Side-chain recognition between a nanobody and a Halolamina NAD kinase

The target is a putative inorganic polyphosphate/ATP-NAD kinase from Halolamina: MTQSTPISRVSLRGADADLAPLSLDDDDPDAVVAVGADAVEAAALADADRPILAVDADDGRHGTTRDRLADAAAALAAGSYRRVSHPVIGVAVEGERVGRAVFDATLMTSEPARISEYALVATAERLFDVRADGVVVSTPLGSAGYGRAAGGPIVAPGGGLSVVPVAPFSTRASPWVVPGPLSLQVERDEGAVSLFLDGEQRRQLGPAEPVEISVVDEFTCLRPLVAGSPELEKH

The starting binder is a 116-residue nanobody: QLQLVESGGGLVQAGGSMRLSCAASGSIRRDLMGWHRQAPGKQRELVAAIYLVKPDYDDSVKGRFTISRDNTKNTVYLQMNSLKVEDTAVYYCARLNLFNGEVDYWGQGTQVTVSS

Computed backbone of the complex, before any changes:
Amino acid sequence: MTQSTPISRVSLRGADADLAPLSLDDDDPDAVVAVGADAVEAAALADADRPILAVDADDGRHGTTRDRLADAAAALAAGSYRRVSHPVIGVAVEGERVGRAVFDATLMTSEPARISEYALVATAERLFDVRADGVVVSTPLGSAGYGRAAGGPIVAPGGGLSVVPVAPFSTRASPWVVPGPLSLQVERDEGAVSLFLDGEQRRQLGPAEPVEISVVDEFTCLRPLVAGSPELEKH
Amino acid sequence: QLQLVESGGGLVQAGGSMRLSCAASGSIRRDLMGWHRQAPGKQRELVAAIYLVKPDYDDSVKGRFTISRDNTKNTVYLQMNSLKVEDTAVYYCARLNLFNGEVDYWGQGTQVTVSS
């Protein structure tokens, strides 16, 4: 594999860390070291558009963990890493922009013991119509989170967006992976549905308020290539 | 590391109400949070869990207990109504793994004692 340009200067978000041999430089960093999911979100949505080493944002699947950070930093300094593009999804309700997410967007019934009916429309086709507790739409970065816990797949970068019904009442309901754009429609009027972006409640929805989700931006994660890594050694 | 600190336990008469709180040291808005309890001589059992706004309850407490969260305060609550002597236990706040439901972090626990 070809060696990437060595990383030398980084900014740090989320928590203190020993970054040797990388140097801390908040003015003109080559990359951002983001510790935790909140720091990754903030760095991914930042105007500066710098590549991100994600630390403890998940199980290290798209970056590294604190336990492996020293080896990851050395790998970045040696140019031993891959650049991987990740989507940012934008969400609008009836044409009004609600916000962006880097992990997932979730529609969920906000009242206990209430259910709602959700329709997924993508590729000019209604792909499902299901009564469920909710629906979670995940980026590849977020696909190992709630979407996977609800029965959906882990999605590799470039694989699209997963759309997973949460506790569906129909045994025929299936998760989908679609490239976007997609629309989710709440079709029942028996309880409020809340919209969450990366776990933050943004809006309550009623019937006939379709939610439009599309890829609106990208950011770069750095994946260190660490000698002796179980993933690296097995490949 | 995420730290969880429970409060609100104590003595209450059967039929009474009590509210437990769990303060987290950091953001929990993406987390599956739960309450477990351990009665004397019994194993620790899950009582209630919440992800986003969706609660889930053990059958023994359904209709009597309500789990909730306030993400602006990084706090999870357990409102316990119609308390029974059987509800006597140490109650633990926990962050659960979304995958397998195992506990990633425990609080230290708060005692709830229900007298007849």

The target site combines an acidic patch at Asp38 and Glu41, a largely nonpolar surface formed by Thr106, Met108 and Phe196 with Asp133 nearby, and a helical stretch from Tyr146 to Ala150. Nanobody numbering is sequential. All structures and outcomes here come from computation, and none from measurement. Each round alters the baseline, the best design so far.

1. The first variant is R29Y/L52R. In the binder, Arg29 of CDR1 forms salt bridges with the acidic patch, and Leu52 of CDR2 rests on the nonpolar surface. Given these substitutions, the model expects greatly diminished binding, and the baseline stands. No reliable pose emerges. Removing a charge from the first site and forcing one into the second could each be responsible.

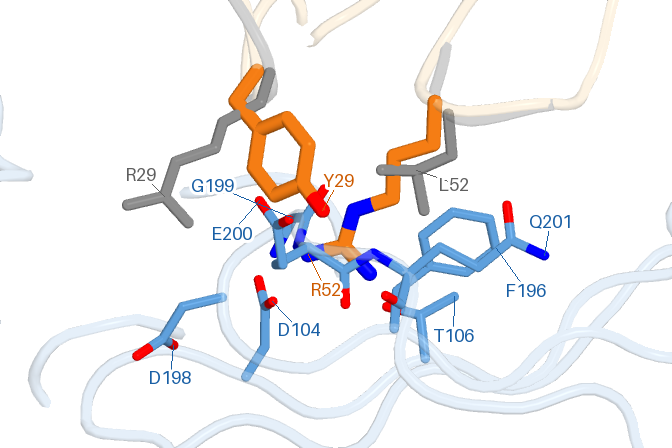
L52R/R29Y is overlaid on the earlier pose near target Thr106, Phe196 and Asp198, with old side chains gray, new ones orange and target residues blue. Throughout, dashed lines are the polar contacts of just the one model drawn; some don't hold up in repeat predictions, and the text doesn't count them.

2. R29K/F99Y alters the same arginine and binder Phe99, which lies against target Arg148. The pair is a predicted gain for binding and becomes the baseline. Lys29 pairs with target Glu41 and touches Gly199, while Tyr99 keeps the Arg148 contact. Charge and aromatic character both survive, but the contacts do not explain the gain.

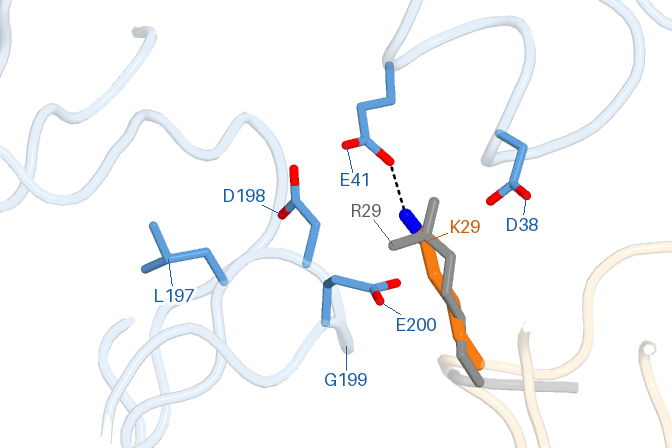
R29K is shown beside target Asp38, Glu41 and Gly199.

3. S27N/Y99E replaces binder Ser27, hydrogen-bonded to target Asp38, and Tyr99, which touches target Arg148. In terms of predicted binding, this is neither a clear gain nor a loss, so the baseline stays. Asn27 preserves the hydrogen bond and Glu99 forms a salt bridge with Arg148. The new ion pair may only repay the cost of shedding water.

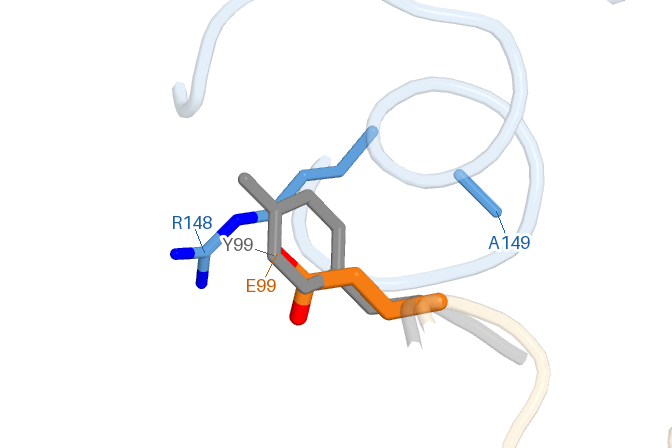
Y99E is shown with target Arg148 and Ala149.

4. K29S/L52Y changes the binder lysine paired with target Glu41 and the leucine on the nonpolar surface. Introduced into the baseline, it produces a large loss in modelled binding and is discarded. The binder cannot be placed with confidence. Serine lacks the charge and tyrosine may be too bulky, though their effects cannot be separated.

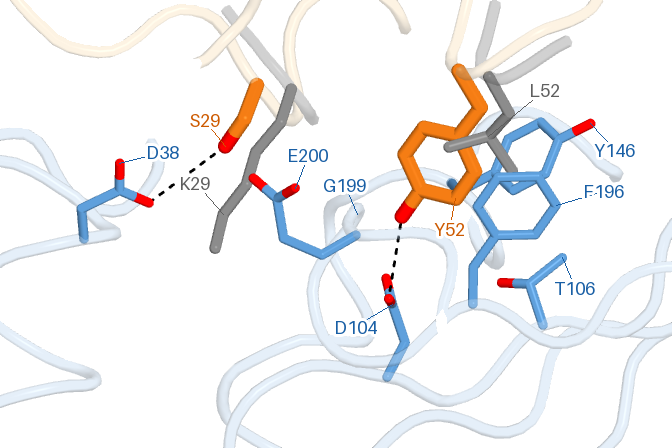
L52Y/K29S appears among target Asp38, Thr106, Tyr146 and Phe196.

5. K29R/K54L exchanges two binder lysines: Lys29, paired with target Glu41, and Lys54, which touches target Met108 and pairs with Asp133. The model expects diminished binding, and both lysines stay. Arg29 regains its original salt bridges, whereas Leu54 touches Met108 and Asp133 with no charge to offer. The lost ion pair is a plausible cause, although arginine may contribute.

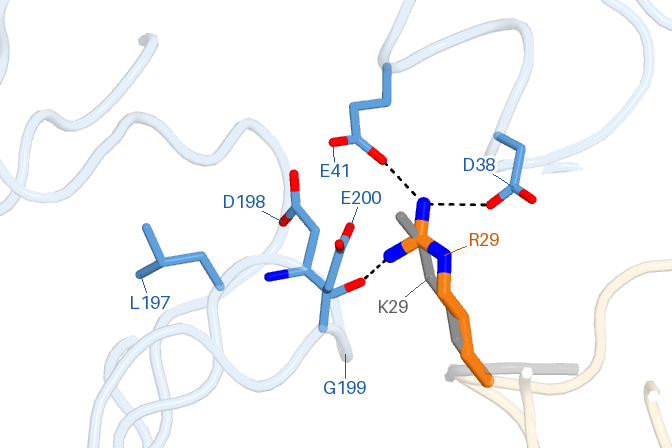
K29R is shown near target Asp38, Glu41 and Asp198.

6. K54L/Y99F again replaces the binder's partner for target Asp133, and removes the hydroxyl from the ring beside target Arg148. This is a computed loss for binding and is not kept. Leu54 retains target Met108, and Phe99 touches target Arg148 and Ala149. The Asp133 salt bridge is again missing, which suggests that it matters, though K54L is never tested alone.

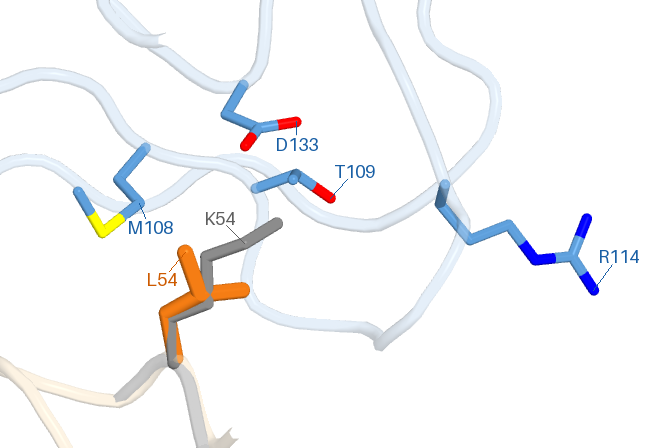
K54L is shown with target Met108, Arg114 and Asp133.

7. K29R/Y51F alters the binder's partner for target Glu41 along with Tyr51, which leans on target Tyr146. For predicted binding, it is a step backward, and the baseline holds. Arg29 reaches both residues of the acidic patch and Phe51 still meets Tyr146, so the contacts offer little explanation. A preference for lysine at 29 would fit rounds 2 and 5, but the missing hydroxyl could also matter.

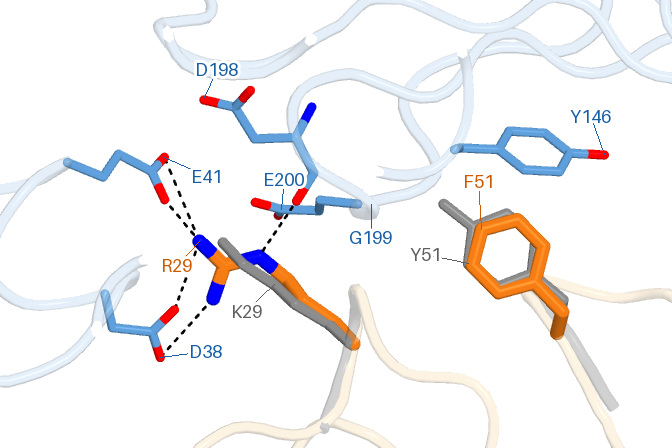
K29R/Y51F appears with target Asp38, Glu41 and Tyr146.

8. Y51L/L98M changes two binder residues that both contact target Tyr146. It produces a loss in predicted binding and is set aside. Both replacements still touch Tyr146, and Met98 adds target Ala149, but binder Leu52 loses target Met108. Together with round 7, this hints that tyrosine suits position 51, although neither round isolates it.

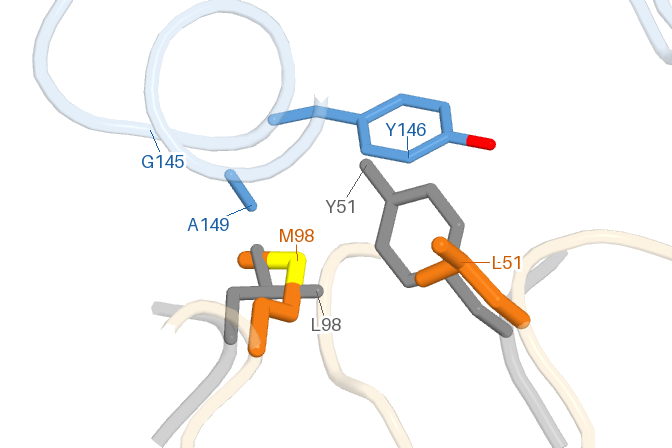
L98M/Y51L is shown beside target Gly145, Tyr146 and Ala149.

9. L52V/Y99D replaces the binder leucine spanning target Thr106, Met108, Phe196 and Gly199, and the tyrosine against target Arg148. Given this pair, expected binding is sharply diminished, and the baseline is retained. Val52 reaches only Phe196, Asp99 scarcely meets Arg148, and binder Leu98 leaves target Tyr146. Both new side chains may be too short; the longer glutamate of round 3 does reach Arg148.

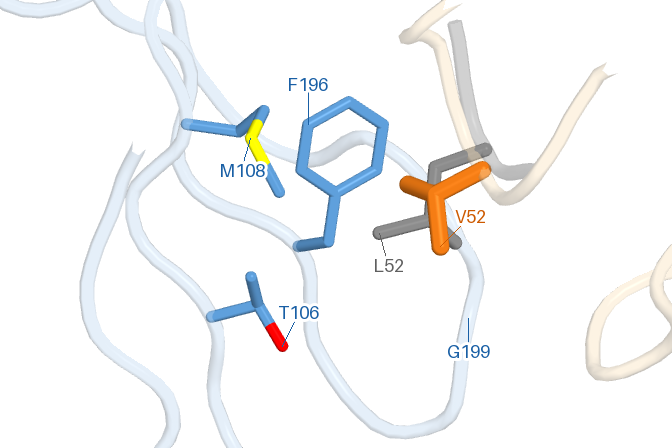
L52V is shown against target Thr106, Met108, Phe196 and Gly199.

10. D31W/E102P replaces two acidic binder residues, neither in steady contact with the target. The pair is a predicted gain for binding and is carried forward. The pose shifts: Trp31 lies against target Asp58, Ala144 and Gly145, and binder residues 29 and 31 make backbone hydrogen bonds to target Tyr146. Binder Leu32 gains target Ala149 and Tyr51 gains target Met108, while Leu98 and Tyr99 release their earlier partners. The indole's broad surface is an attractive explanation. Yet Pro102, still without a steady contact, could shape CDR3, and shedding negative charge may help near an acidic site.

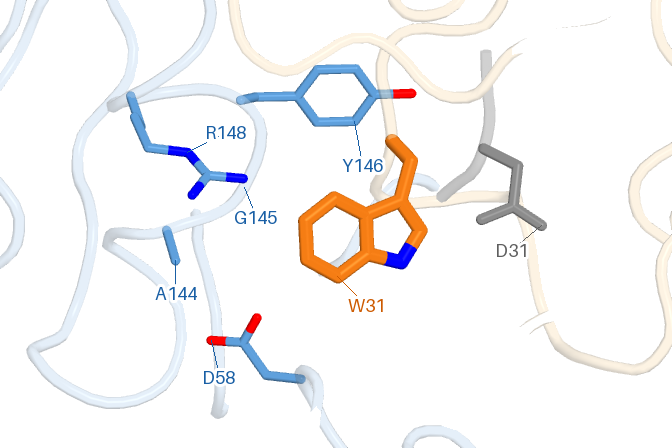
D31W is shown with target Asp58, Ala144, Gly145 and Tyr146.

11. R30M/Y105K changes binder Arg30, now resting against target Phe103 and Asp198, and binder Tyr105, hydrogen-bonded to target Asp59. In modelled binding, it is a step backward and is dropped. Met30 keeps both contacts, but Lys105 only grazes Asp59, and binder Asp104 sits close to that like charge. The lost hydrogen bond and added repulsion may account for the decline.

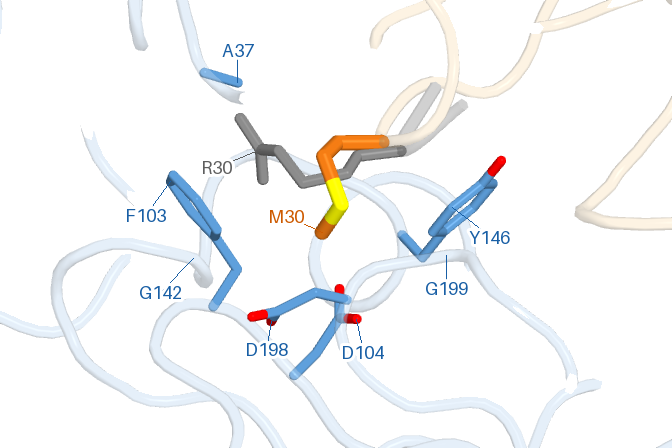
R30M appears near target Ala37, Phe103 and Asp198.

12. R30V/Y105K revisits the same binder arginine and tyrosine, with their contacts to target Phe103, Asp198 and Asp59. Introduced into the baseline, it produces a large loss in predicted binding and is not adopted. Val30 still touches Phe103 and Asp198, Lys105 has no lasting contact, and binder Tyr51 loses target Ala149. Only residue 30 differs from round 11, suggesting that short, branched valine fits less well than methionine.

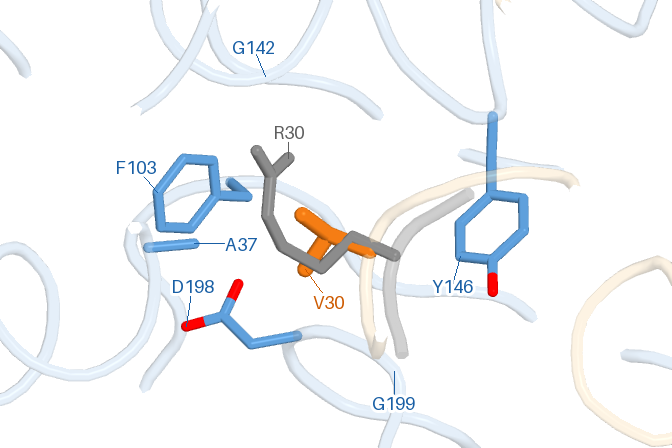
R30V is shown among target Phe103, Tyr146 and Asp198.

13. R30F/Y99Q replaces the binder arginine on target Phe103 and Asp198, and Tyr99, which now only brushes target Ala149. The model expects improved binding, and this becomes the baseline. Phe30 keeps both contacts and adds target Ala37, Asp38 and Glu41, while Gln99 has no steady partner. Binder Arg95 switches its salt bridge from target Asp59 to Asp58. The ring probably fills this space more fully, although Y99Q may share the credit.

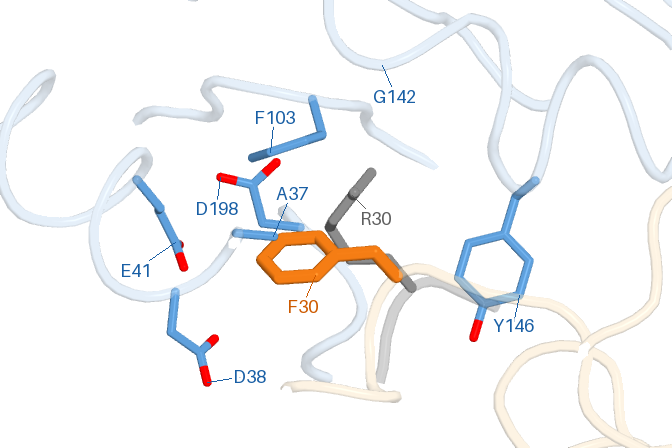
R30F is shown with target Ala37, Asp38, Glu41, Phe103 and Asp198.

14. K29A/Y105K changes binder Lys29, now paired with target Asp38, Glu41 and Glu200, and Tyr105, in marginal contact with target Asp59. It is a large predicted loss for binding, leaving the baseline unchanged. No dependable pose is found. Removing the charge from this acidic cluster is a likely cause, but Y105K also appears in two other losing variants.

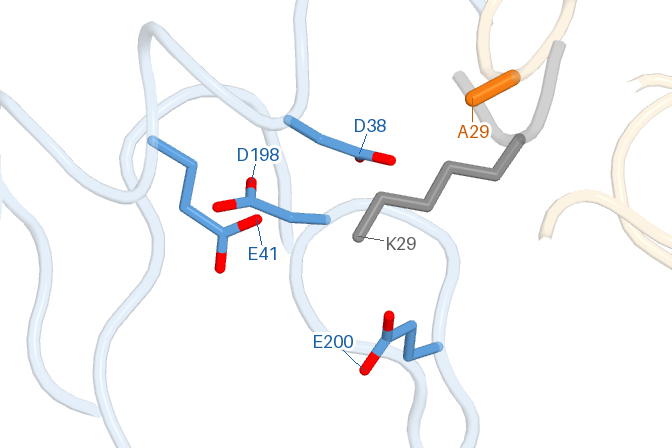
K29A is shown beside target Asp38, Glu41, Asp198 and Glu200.

The best design comes from round 13, carries R29K/R30F/D31W/F99Q/E102P, and is predicted to bind far better than the start, with a confidently modelled interface: QLQLVESGGGLVQAGGSMRLSCAASGSIKFWLMGWHRQAPGKQRELVAAIYLVKPDYDDSVKGRFTISRDNTKNTVYLQMNSLKVEDTAVYYCARLNLQNGPVDYWGQGTQVTVSS

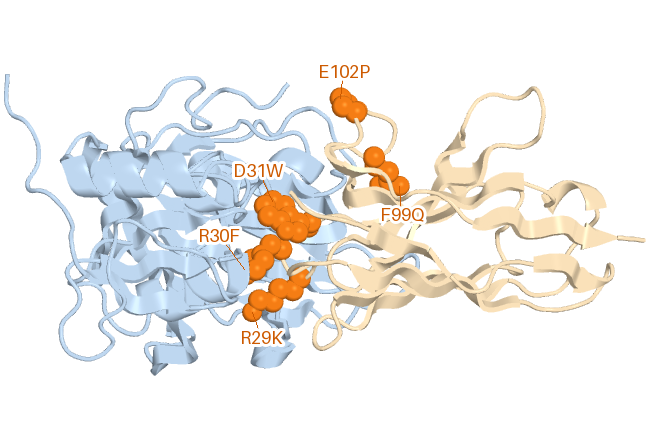
The final complex shows the target in pale blue and the binder in pale orange, with side chains that differ from the start as orange spheres.

The predictions favor a binder whose CDR1 combines positive charge with aromatic bulk: lysine at 29 for target Asp38, Glu41 and Glu200, phenylalanine at 30 against target Ala37 and Phe103, and tryptophan at 31 against target Asp58 and Gly145. In CDR2, they favor tyrosine at 51, which contacts target Tyr146 and hydrogen-bonds to its backbone, leucine at 52 across the nonpolar surface, and lysine at 54 for target Asp133. In the final pose, binder positions 99 and 102 need no steady contact.

The predictions disfavor variants that remove the charge at binder position 29 or 54, replace Tyr51, put valine at 30 or lysine at 105, or make residue 52 smaller, bulkier or charged. Because the substitutions come in pairs, these individual preferences remain inferences.